A tyrosine on one helix of the ribonuclease P protein component from Campylobacterota, together with a neighbouring leucine and a valine from another helix, offered a nanobody a largely nonpolar patch to rest against. Loops bearing a proline, an arginine and aspartates extended the site.

The target sequence was: MSGIKGDQIDEVYRKGRKFRSPYFTLFYLPHREGLHVSPVVSKKIAKKAVVRNLIKRRLRHLGRLYFSDGKIVVVAKRDLSGVEFQKLEEEFKKIVTKID

The starting nanobody sequence was: QVQLVESGGGLVQAGGSLRLSCAASGSTIGGSPVGWYRQAPGKQRELVATIFARNPTDYADSVKGRFTISRDNAKNTVYLQMNSLKPEDTAVYYCRHRLVTDYGTYSYWGQGTQVTVSS

Computed backbone of the complex, before any changes:
Amino acid sequence: MSGIKGDQIDEVYRKGRKFRSPYFTLFYLPHREGLHVSPVVSKKIAKKAVVRNLIKRRLRHLGRLYFSDGKIVVVAKRDLSGVEFQKLEEEFKKIVTKID
Amino acid sequence: QVQLVESGGGLVQAGGSLRLSCAASGSTIGGSPVGWYRQAPGKQRELVATIFARNPTDYADSVKGRFTISRDNAKNTVYLQMNSLKPEDTAVYYCRHRLVTDYGTYSYWGQGTQVTVSS
Repeated sequence: MSGIKGDQIDEVYRKGRKFRSPYFTLFYLPHREGLHVSPVVSKKIAKKAVVRNLIKRRLRHLGRLYFSDGKIVVVAKRDLSGVEFQKLEEEFKKIVTKID
Repeated sequence: QVQLVESGGGLVQAGGSLRLSCAASGSTIGGSPVGWYRQAPGKQRELVATIFARNPTDYADSVKGRFTISRDNAKNTVYLQMNSLKPEDTAVYYCRHRLVTDYGTYSYWGQGTQVTVSS
């Protein structure tokens, strides 16, 4: 088992399917043994750690709500703290529906 | 071996109701997205309802407020309650189960159940 989070994220970037939305880019790699959701929010997106953690918690919650399995990296494109939850939710619905 | 069996179709008058069932064997439905699709003669198969991992749902505009998708994990079954049926709902209805493996994602489809709505 990898002990490094970065190695798991890099695998998903390299091997996963990419889905774009106005708010984030989602990478999905099929994986049978559980759900791994890795939100990515840079300091360029939000300077304050409390804001970055808020965004990460929302993205993690949405990943758990819509996906049952897989390795998922969700890269924020902007500060999502002011974006309605329903708008982010609609993008997750679209992505899950497209996965074969 | 994974099998999906749809049931509950039939002939019903406009305004009536039917409840479709999609029973799975050989795999657990719980958690995985499950969709109901329909195909009318001469038309492409269309998605009408989806239930997601933690039970959020989504519906095609044409069925919102009339159809309800639900899941019973104990029975390994997904349901589609169809109320206020219209002749344009006439179609073969299929359930689709997505299974995630280390080799990829796979779709399993049932054989379908006919729904016919008479005026």

All structures and changes in binding described here were computed, not measured. Residues are numbered sequentially along each chain, rather than by an antibody convention.

In the starting model, the binder's CDR2 covered target Tyr66 with Phe52, Ala53 and Pro56, while Pro33 of CDR1 lay against target Val96. In CDR3, Arg96 formed a salt bridge with target Asp100, and Arg98 hydrogen-bonded to the nearby target backbone. Binder Val100 and Thr105 both met target Pro30. Each step applied a set of binder mutations to the best design so far and was judged against it. Mutations were discarded unless described as kept.

## Step 1: G31Y+R54F+V100Y

With G31Y+R54F+V100Y, predicted binding was much weaker. Binder Gly31 and Arg54 had made backbone hydrogen bonds to target Ser68 and Leu65, respectively, and Val100 had nestled among target Pro30, His31 and Asp69. Aromatic rings may have been too bulky for these close approaches, but the variant could not be placed reliably on the target.

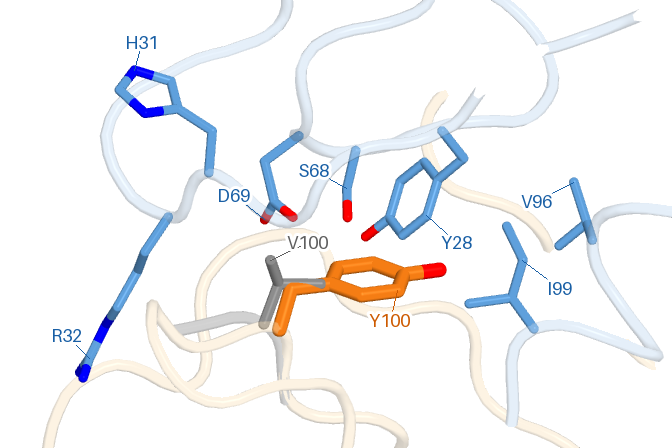
V100Y near target His31, Arg32 and Asp69, with the old side chain in gray, the new one in orange and target residues in blue. Dashes in these pictures mark polar contacts in a single prediction; the text follows the consensus of the predictions, so the two can differ.

## Step 2: F52Y+T57E

The pair F52Y+T57E gave a far poorer predicted binder. Binder Phe52 had sat against target Tyr66, Lys93 and Val96, whereas Thr57 only grazed that lysine. No dependable arrangement emerged afterwards. Tyrosine adds a hydroxyl that is costly to bury without a partner, which was one possible cause.

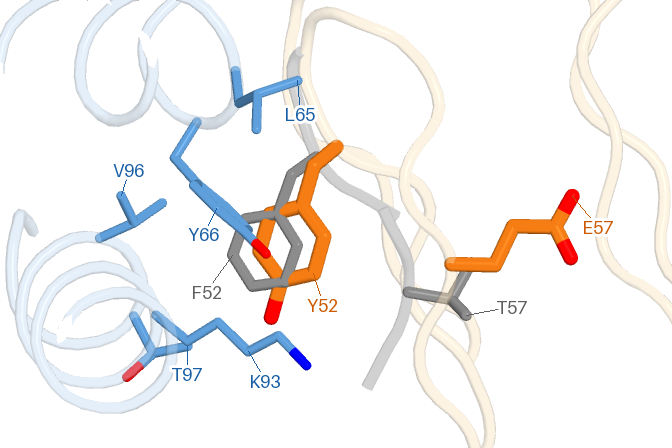
F52Y+T57E beside target Tyr66, Lys93 and Val96.

## Step 3: G31E+P56W+T101S

After G31E+P56W+T101S, predicted affinity fell sharply. Binder Pro56 had rested on target Leu65 and Tyr66, while binder Thr101 was peripheral. Replacing a compact, rigid proline with tryptophan could have distorted CDR2, and losing glycine could have strained CDR1, although the new complex was too uncertain to tell.

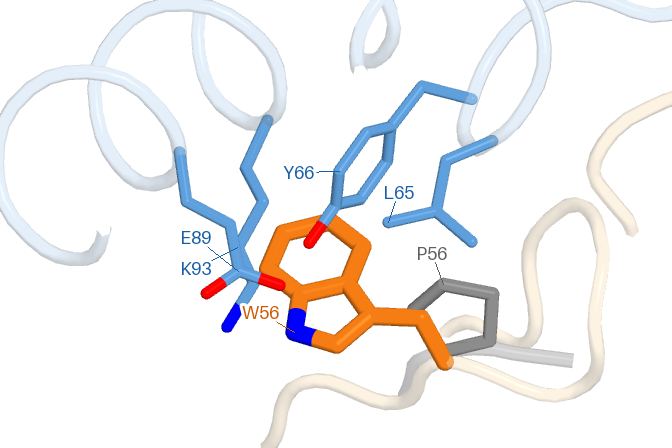
P56W, laid onto the earlier design's pose, near target Leu65, Tyr66 and Lys93.

## Step 4: I29V+Y103N+T105V

With I29V+Y103N+T105V, predicted binding was stronger, and all three mutations were kept. Binder positions 29 and 103 had no persistent contact with the target before or after. Val105, like the threonine it replaced, lay against target Tyr28, Pro30, Ile99 and Asp100, although binder Arg98 ceased to lean on that isoleucine.

Valine has nearly the shape of threonine, with a methyl in place of the hydroxyl, so it plausibly suited these mostly nonpolar neighbours better. Its effect was not separated from those of the other mutations.

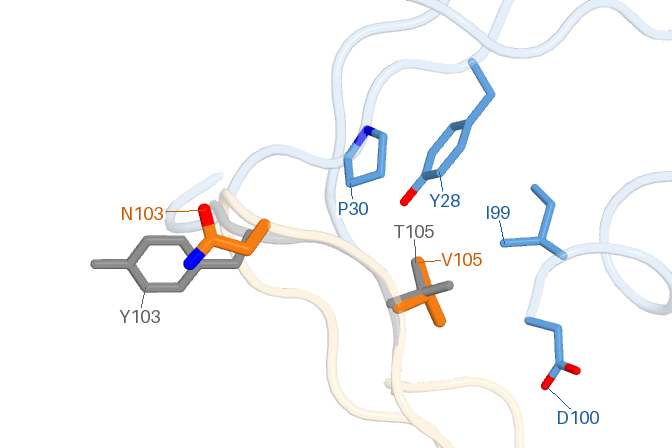
T105V and Y103N, shown with target Tyr28, Pro30, Ile99 and Asp100.

## Step 5: R54L+V105E

The combination R54L+V105E was predicted to be strongly deleterious. Binder Leu54 preserved the backbone hydrogen bond with target Leu65. Glu105 gained a hydrogen bond to target Tyr28 but withdrew from target Ile99 and Asp100. Elsewhere, a salt bridge formed between binder Asp102 and target Arg32, and one between binder Asp58 and target Lys93 broke. The new polar bonds probably could not repay the cost of placing a charge in a nonpolar niche.

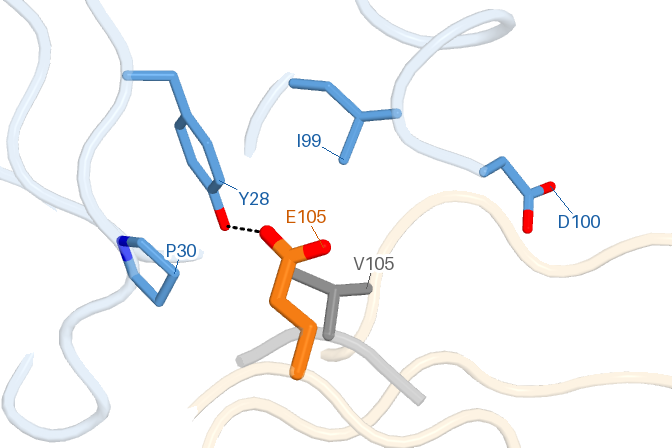
V105E among target Tyr28, Pro30, Ile99 and Asp100.

## Step 6: G31W+P56L+T57W

Introducing G31W+P56L+T57W lowered predicted affinity greatly. Binder Trp31 engaged target Ser68, and Leu56 retained the proline's partners, but position 57 lost a backbone hydrogen bond to target Lys93. Binder Ala53 also left target Tyr66 and Phe67, and Arg54 traded its backbone bond with target Leu65 for a bond to the backbone of target Arg64. The larger side chains seemed to have unseated CDR2.

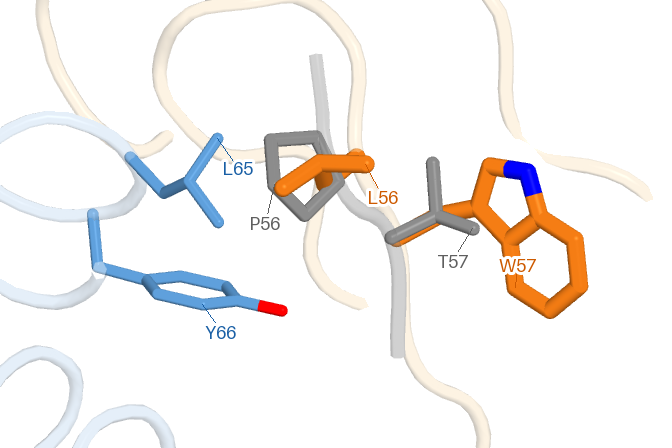
P56L+T57W beside target Leu65 and Tyr66.

## Step 7: V34M+T101E

The pair V34M+T101E gave a better predicted binder, and both mutations were kept alongside those of step 4. Binder position 34 made no lasting target contact in either form. Glu101, like threonine, only skirted target Pro30, His31 and Arg32, and binder Ala53 lost its contact with target Ser68. These contacts did not explain the gain. Longer-range attraction between the glutamate and target Arg32 was one possibility, and altered packing within the nanobody another.

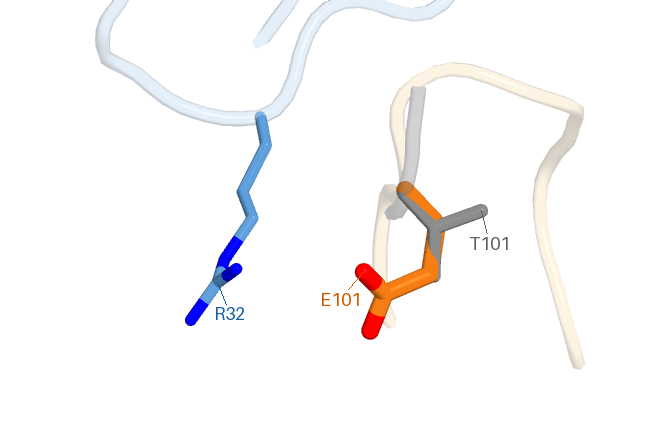
T101E near target Arg32.

## Step 8: F52L+R96N

Predicted binding of the F52L+R96N variant was much weaker, and its position on the target was unresolved. Leucine lacked the flat ring that binder Phe52 had presented to target Tyr66, Lys93 and Val96. Asparagine had neither the charge nor the reach for the salt bridge from binder Arg96 to target Asp100. Either loss might have sufficed.

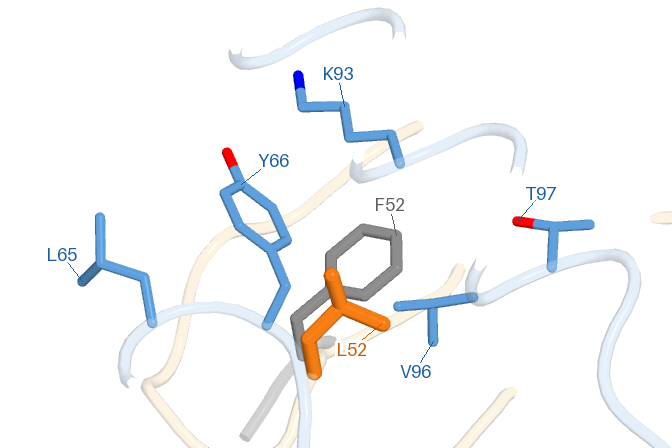
F52L, superimposed on the earlier design's pose, with target Tyr66, Lys93 and Val96.

## Step 9: P56V+D102N+G104R

With P56V+D102N+G104R, predicted affinity fell steeply. Binder Val56 reached target Tyr66 but no longer Leu65, and binder Ala53 lost its hold on both. Asn102 gave up the aspartate's hydrogen bond to the backbone of target Arg32, while Arg104 merely brushed target Pro30. Both CDR2 and CDR3 thus appeared to have loosened.

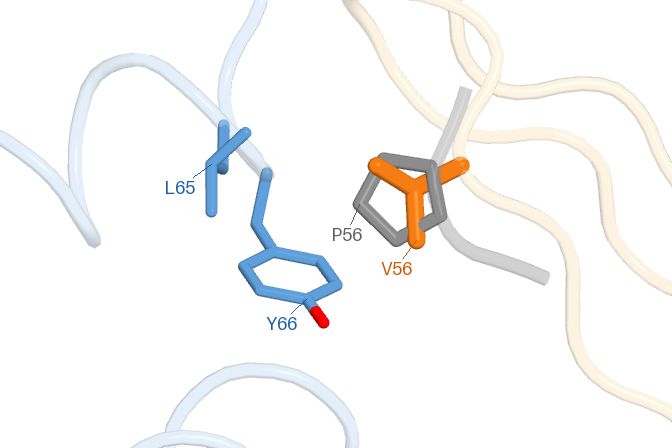
P56V beside target Leu65 and Tyr66.

## Step 10: R54W+P56N

The mutations R54W+P56N were predicted to be highly deleterious. Binder Arg54 had lain along target Arg64 and Leu65, bonding to the latter backbone to backbone, with binder Pro56 close by. Such pairing depends on loop shape, which the proline may have maintained. The variant yielded no trustworthy geometry with which to check this.

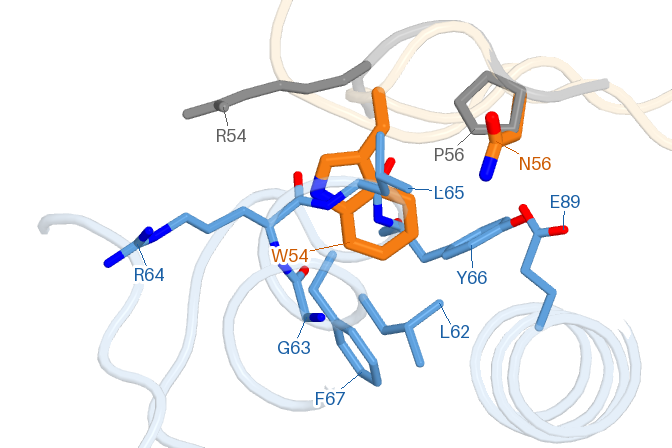
R54W+P56N, laid onto the earlier design's pose, near target Arg64, Leu65 and Tyr66.

## Step 11: F52L+A53I

Combining F52L+A53I made predicted binding far weaker. Binder Ala53 had fitted closely against target Tyr66 and Phe67, with its backbone bonded to target Leu65. A branched isoleucine may have crowded that space just as the adjacent aromatic ring was removed. The new contacts could not be assigned.

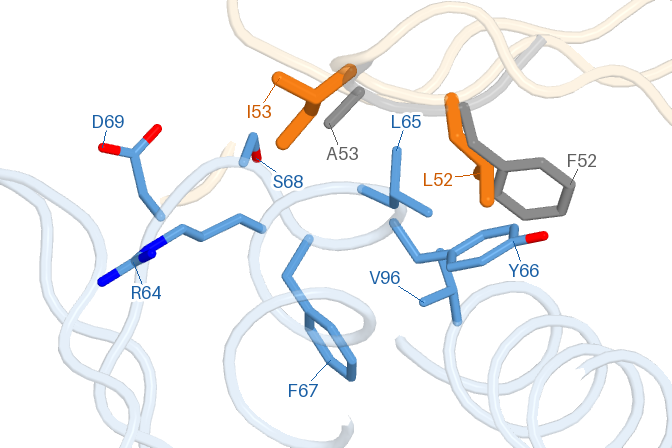
F52L+A53I, overlaid on the earlier design's pose, with target Leu65, Tyr66, Phe67 and Val96.

## Step 12: F52T+R96K

The F52T+R96K variant was a much poorer predicted binder, with no well-defined binding mode. Threonine could hardly have covered the surface that binder Phe52 occupied between target Tyr66 and Val96. Lysine retained the positive charge that had faced target Asp100, though not arginine's forked hydrogen-bonding group, and its own effect remained unknown.

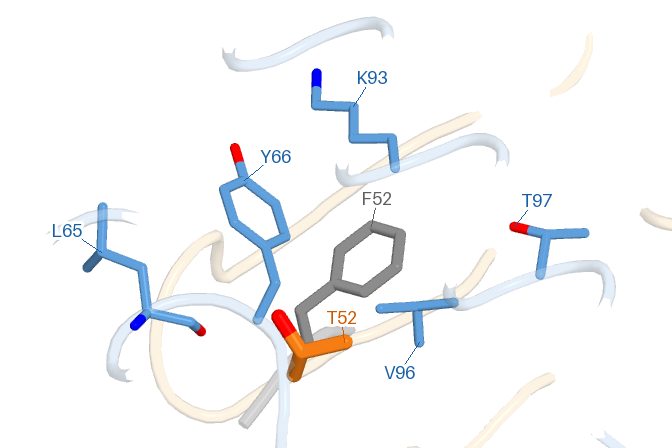
F52T, placed on the earlier design's pose, near target Tyr66, Lys93 and Val96.

## Step 13: F52Y+D102L+G104L

Predicted affinity for F52Y+D102L+G104L fell far below that of the best design so far. The mutations again added a hydroxyl to the ring facing target Tyr66, removed the carboxylate that had bonded to target Arg32, and replaced a flexible CDR3 glycine. Without a reliable model of the complex, these possible costs could not be told apart.

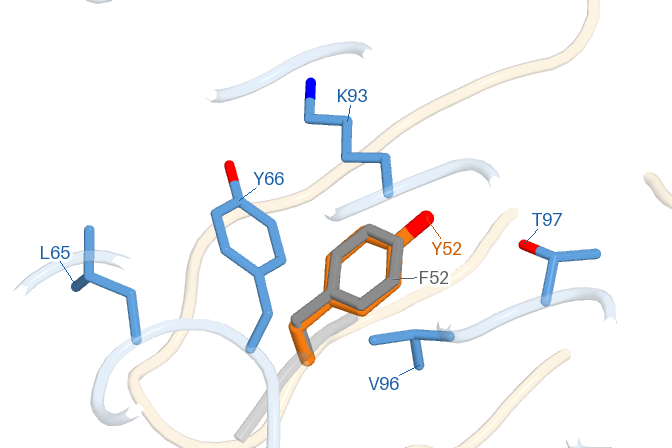
F52Y among target Tyr66, Lys93, Val96 and Thr97.

## Step 14: P33E+E101L+D102G

The set P33E+E101L+D102G greatly weakened predicted binding. Binder Glu33 scarcely reached target Val96, where proline had rested, and Leu101 remained marginal. Gly102 lost the hydrogen bond to target Arg32, and binder Arg98 lost its bond to target Thr97. Adding charge beside a valine while removing acidic groups near an arginine probably worsened the match in both places.

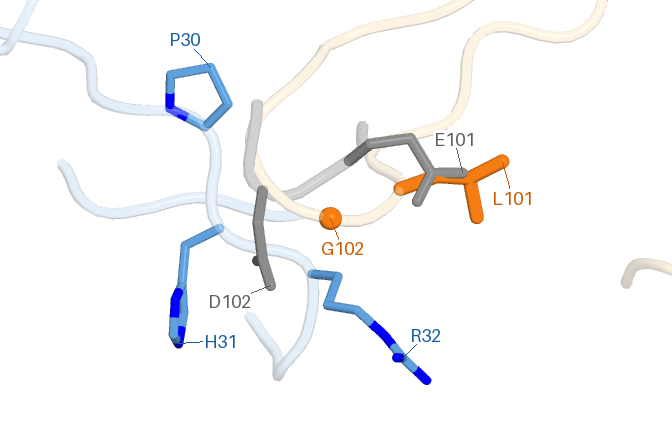
E101L+D102G near target Pro30, His31 and Arg32.

## Step 15: G31N+F52Y

Together, G31N+F52Y were predicted to be strongly deleterious. Yet binder Asn31 grazed target Ser68 as glycine had, Tyr52 retained the phenylalanine's partners, and binder Glu101 even gained a salt bridge with target Arg32. The contacts did not account for the loss. A penalty for burying the hydroxyl would fit this result and those of steps 2 and 13, though losing the glycine could also have mattered.

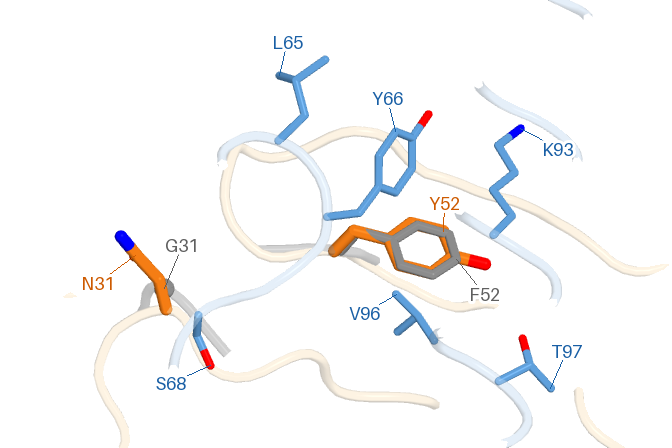
G31N+F52Y with target Tyr66, Ser68, Lys93 and Val96.

## Step 16: P56T+V105F

With P56T+V105F, the nanobody became a far poorer predicted binder, and its placement was uncertain. Binder Val105 had fitted among target Tyr28, Pro30 and Ile99, where phenylalanine, although nonpolar, may have been too large. Removing the proline beside target Leu65 and Tyr66 was an equally plausible cause.

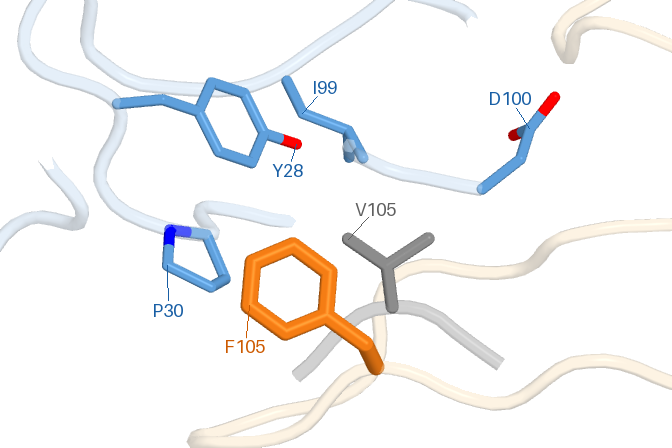
V105F beside target Tyr28, Pro30, Ile99 and Asp100.

## Step 17: A53E+R98Y+Y106R

After A53E+R98Y+Y106R, predicted affinity fell markedly, leaving no credible bound arrangement. Binder Arg98 had hydrogen-bonded to the backbone of target Val96, Thr97 and Ile99, a network that a tyrosine hydroxyl was unlikely to reproduce. Glu53 put charge at a position that had faced target aromatic rings. Binder Tyr106 had only just reached target Asp100.

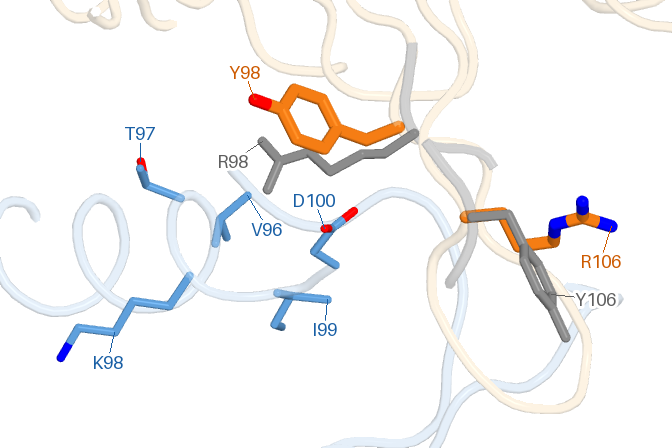
R98Y+Y106R, laid onto the earlier design's pose, near target Val96, Thr97, Ile99 and Asp100.

## Step 18: P33Q+F52T+D58H

Predicted binding with P33Q+F52T+D58H was much weaker. Binder Pro33 and Phe52 had jointly covered target Val96, and both became polar. His58 removed an acid that had sat near the like-charged target Glu90 but had also paired with target Lys93. Any relief from repulsion was presumably outweighed, although the resulting interface could not be defined.

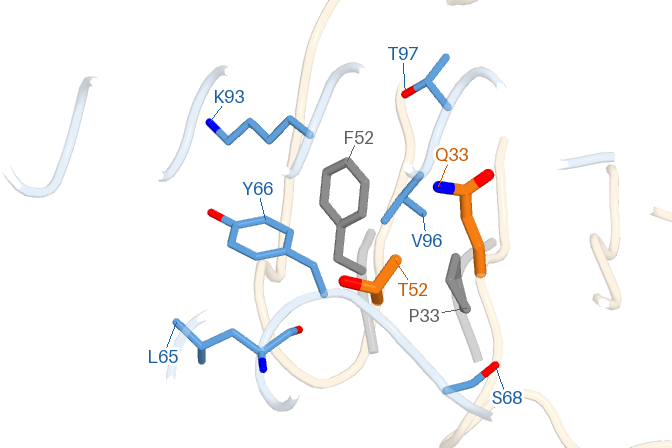
P33Q+F52T, superimposed on the earlier design's pose, with target Tyr66, Lys93 and Val96.

## Step 19: G31P+D102L+S107N

The mutations G31P+D102L+S107N caused a large fall in predicted affinity. The nanobody shifted, bringing its Pro31 against target Tyr28 and Phe67 and its Leu102 against target Leu29 and Pro30. The hydrogen bonds from binder Asp102 to target Arg32 and from Ser107 to target Asp100 disappeared, and binder Val100 left target His31 and Asp69. New nonpolar contacts apparently did not compensate.

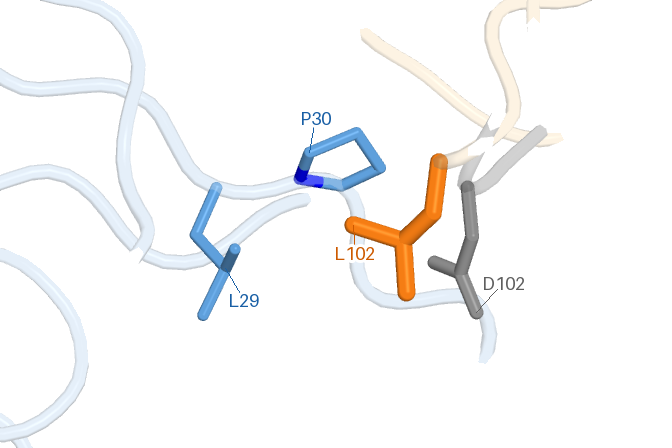
D102L near target Leu29 and Pro30, with the old binder laid onto the new pose.

## What the predictions favored

The best design overall carried I29V+V34M+T101E+Y103N+T105V, from steps 4 and 7. Its predicted binding was far stronger than that of the starting nanobody, and its interface was modelled with confidence.

Its sequence was: QVQLVESGGGLVQAGGSLRLSCAASGSTVGGSPMGWYRQAPGKQRELVATIFARNPTDYADSVKGRFTISRDNAKNTVYLQMNSLKPEDTAVYYCRHRLVEDNGVYSYWGQGTQVTVSS

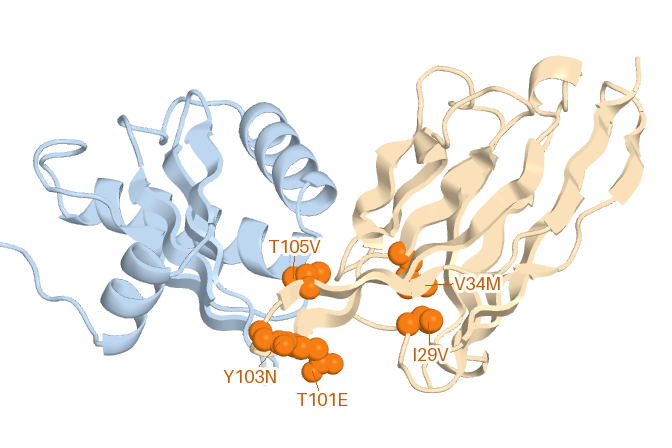
The whole final complex, with the target in pale blue, the binder in pale orange and side chains that differ from the start as orange spheres.

Because mutations always came in groups, preferences at single positions remained inferences. Around target Leu65, Tyr66 and Val96, the predictions favored a close nonpolar fit from the binder: phenylalanine at 52, a small alanine at 53 and prolines at 33 and 56, with the backbone of residues 53 and 54 bonded to the target leucine. Around target Pro30, they favored compact nonpolar side chains, namely valines at binder positions 100 and 105.

Polar anchors completed the favored interface. Binder Arg96 and Ser107 held target Asp100, binder Arg98 gripped the adjacent backbone, and binder Asp58 paired with target Lys93. Acidic residues at binder positions 101 and 102 appeared to suit the neighbourhood of target Arg32.

The predictions disfavored combinations that replaced binder Gly31, Phe52 or Pro56, put charge or bulk at 53 or 105, or removed the polar anchors, even when new contacts formed. They favored leaving CDR2 intact and making modest changes elsewhere that matched the target's local polarity and charge.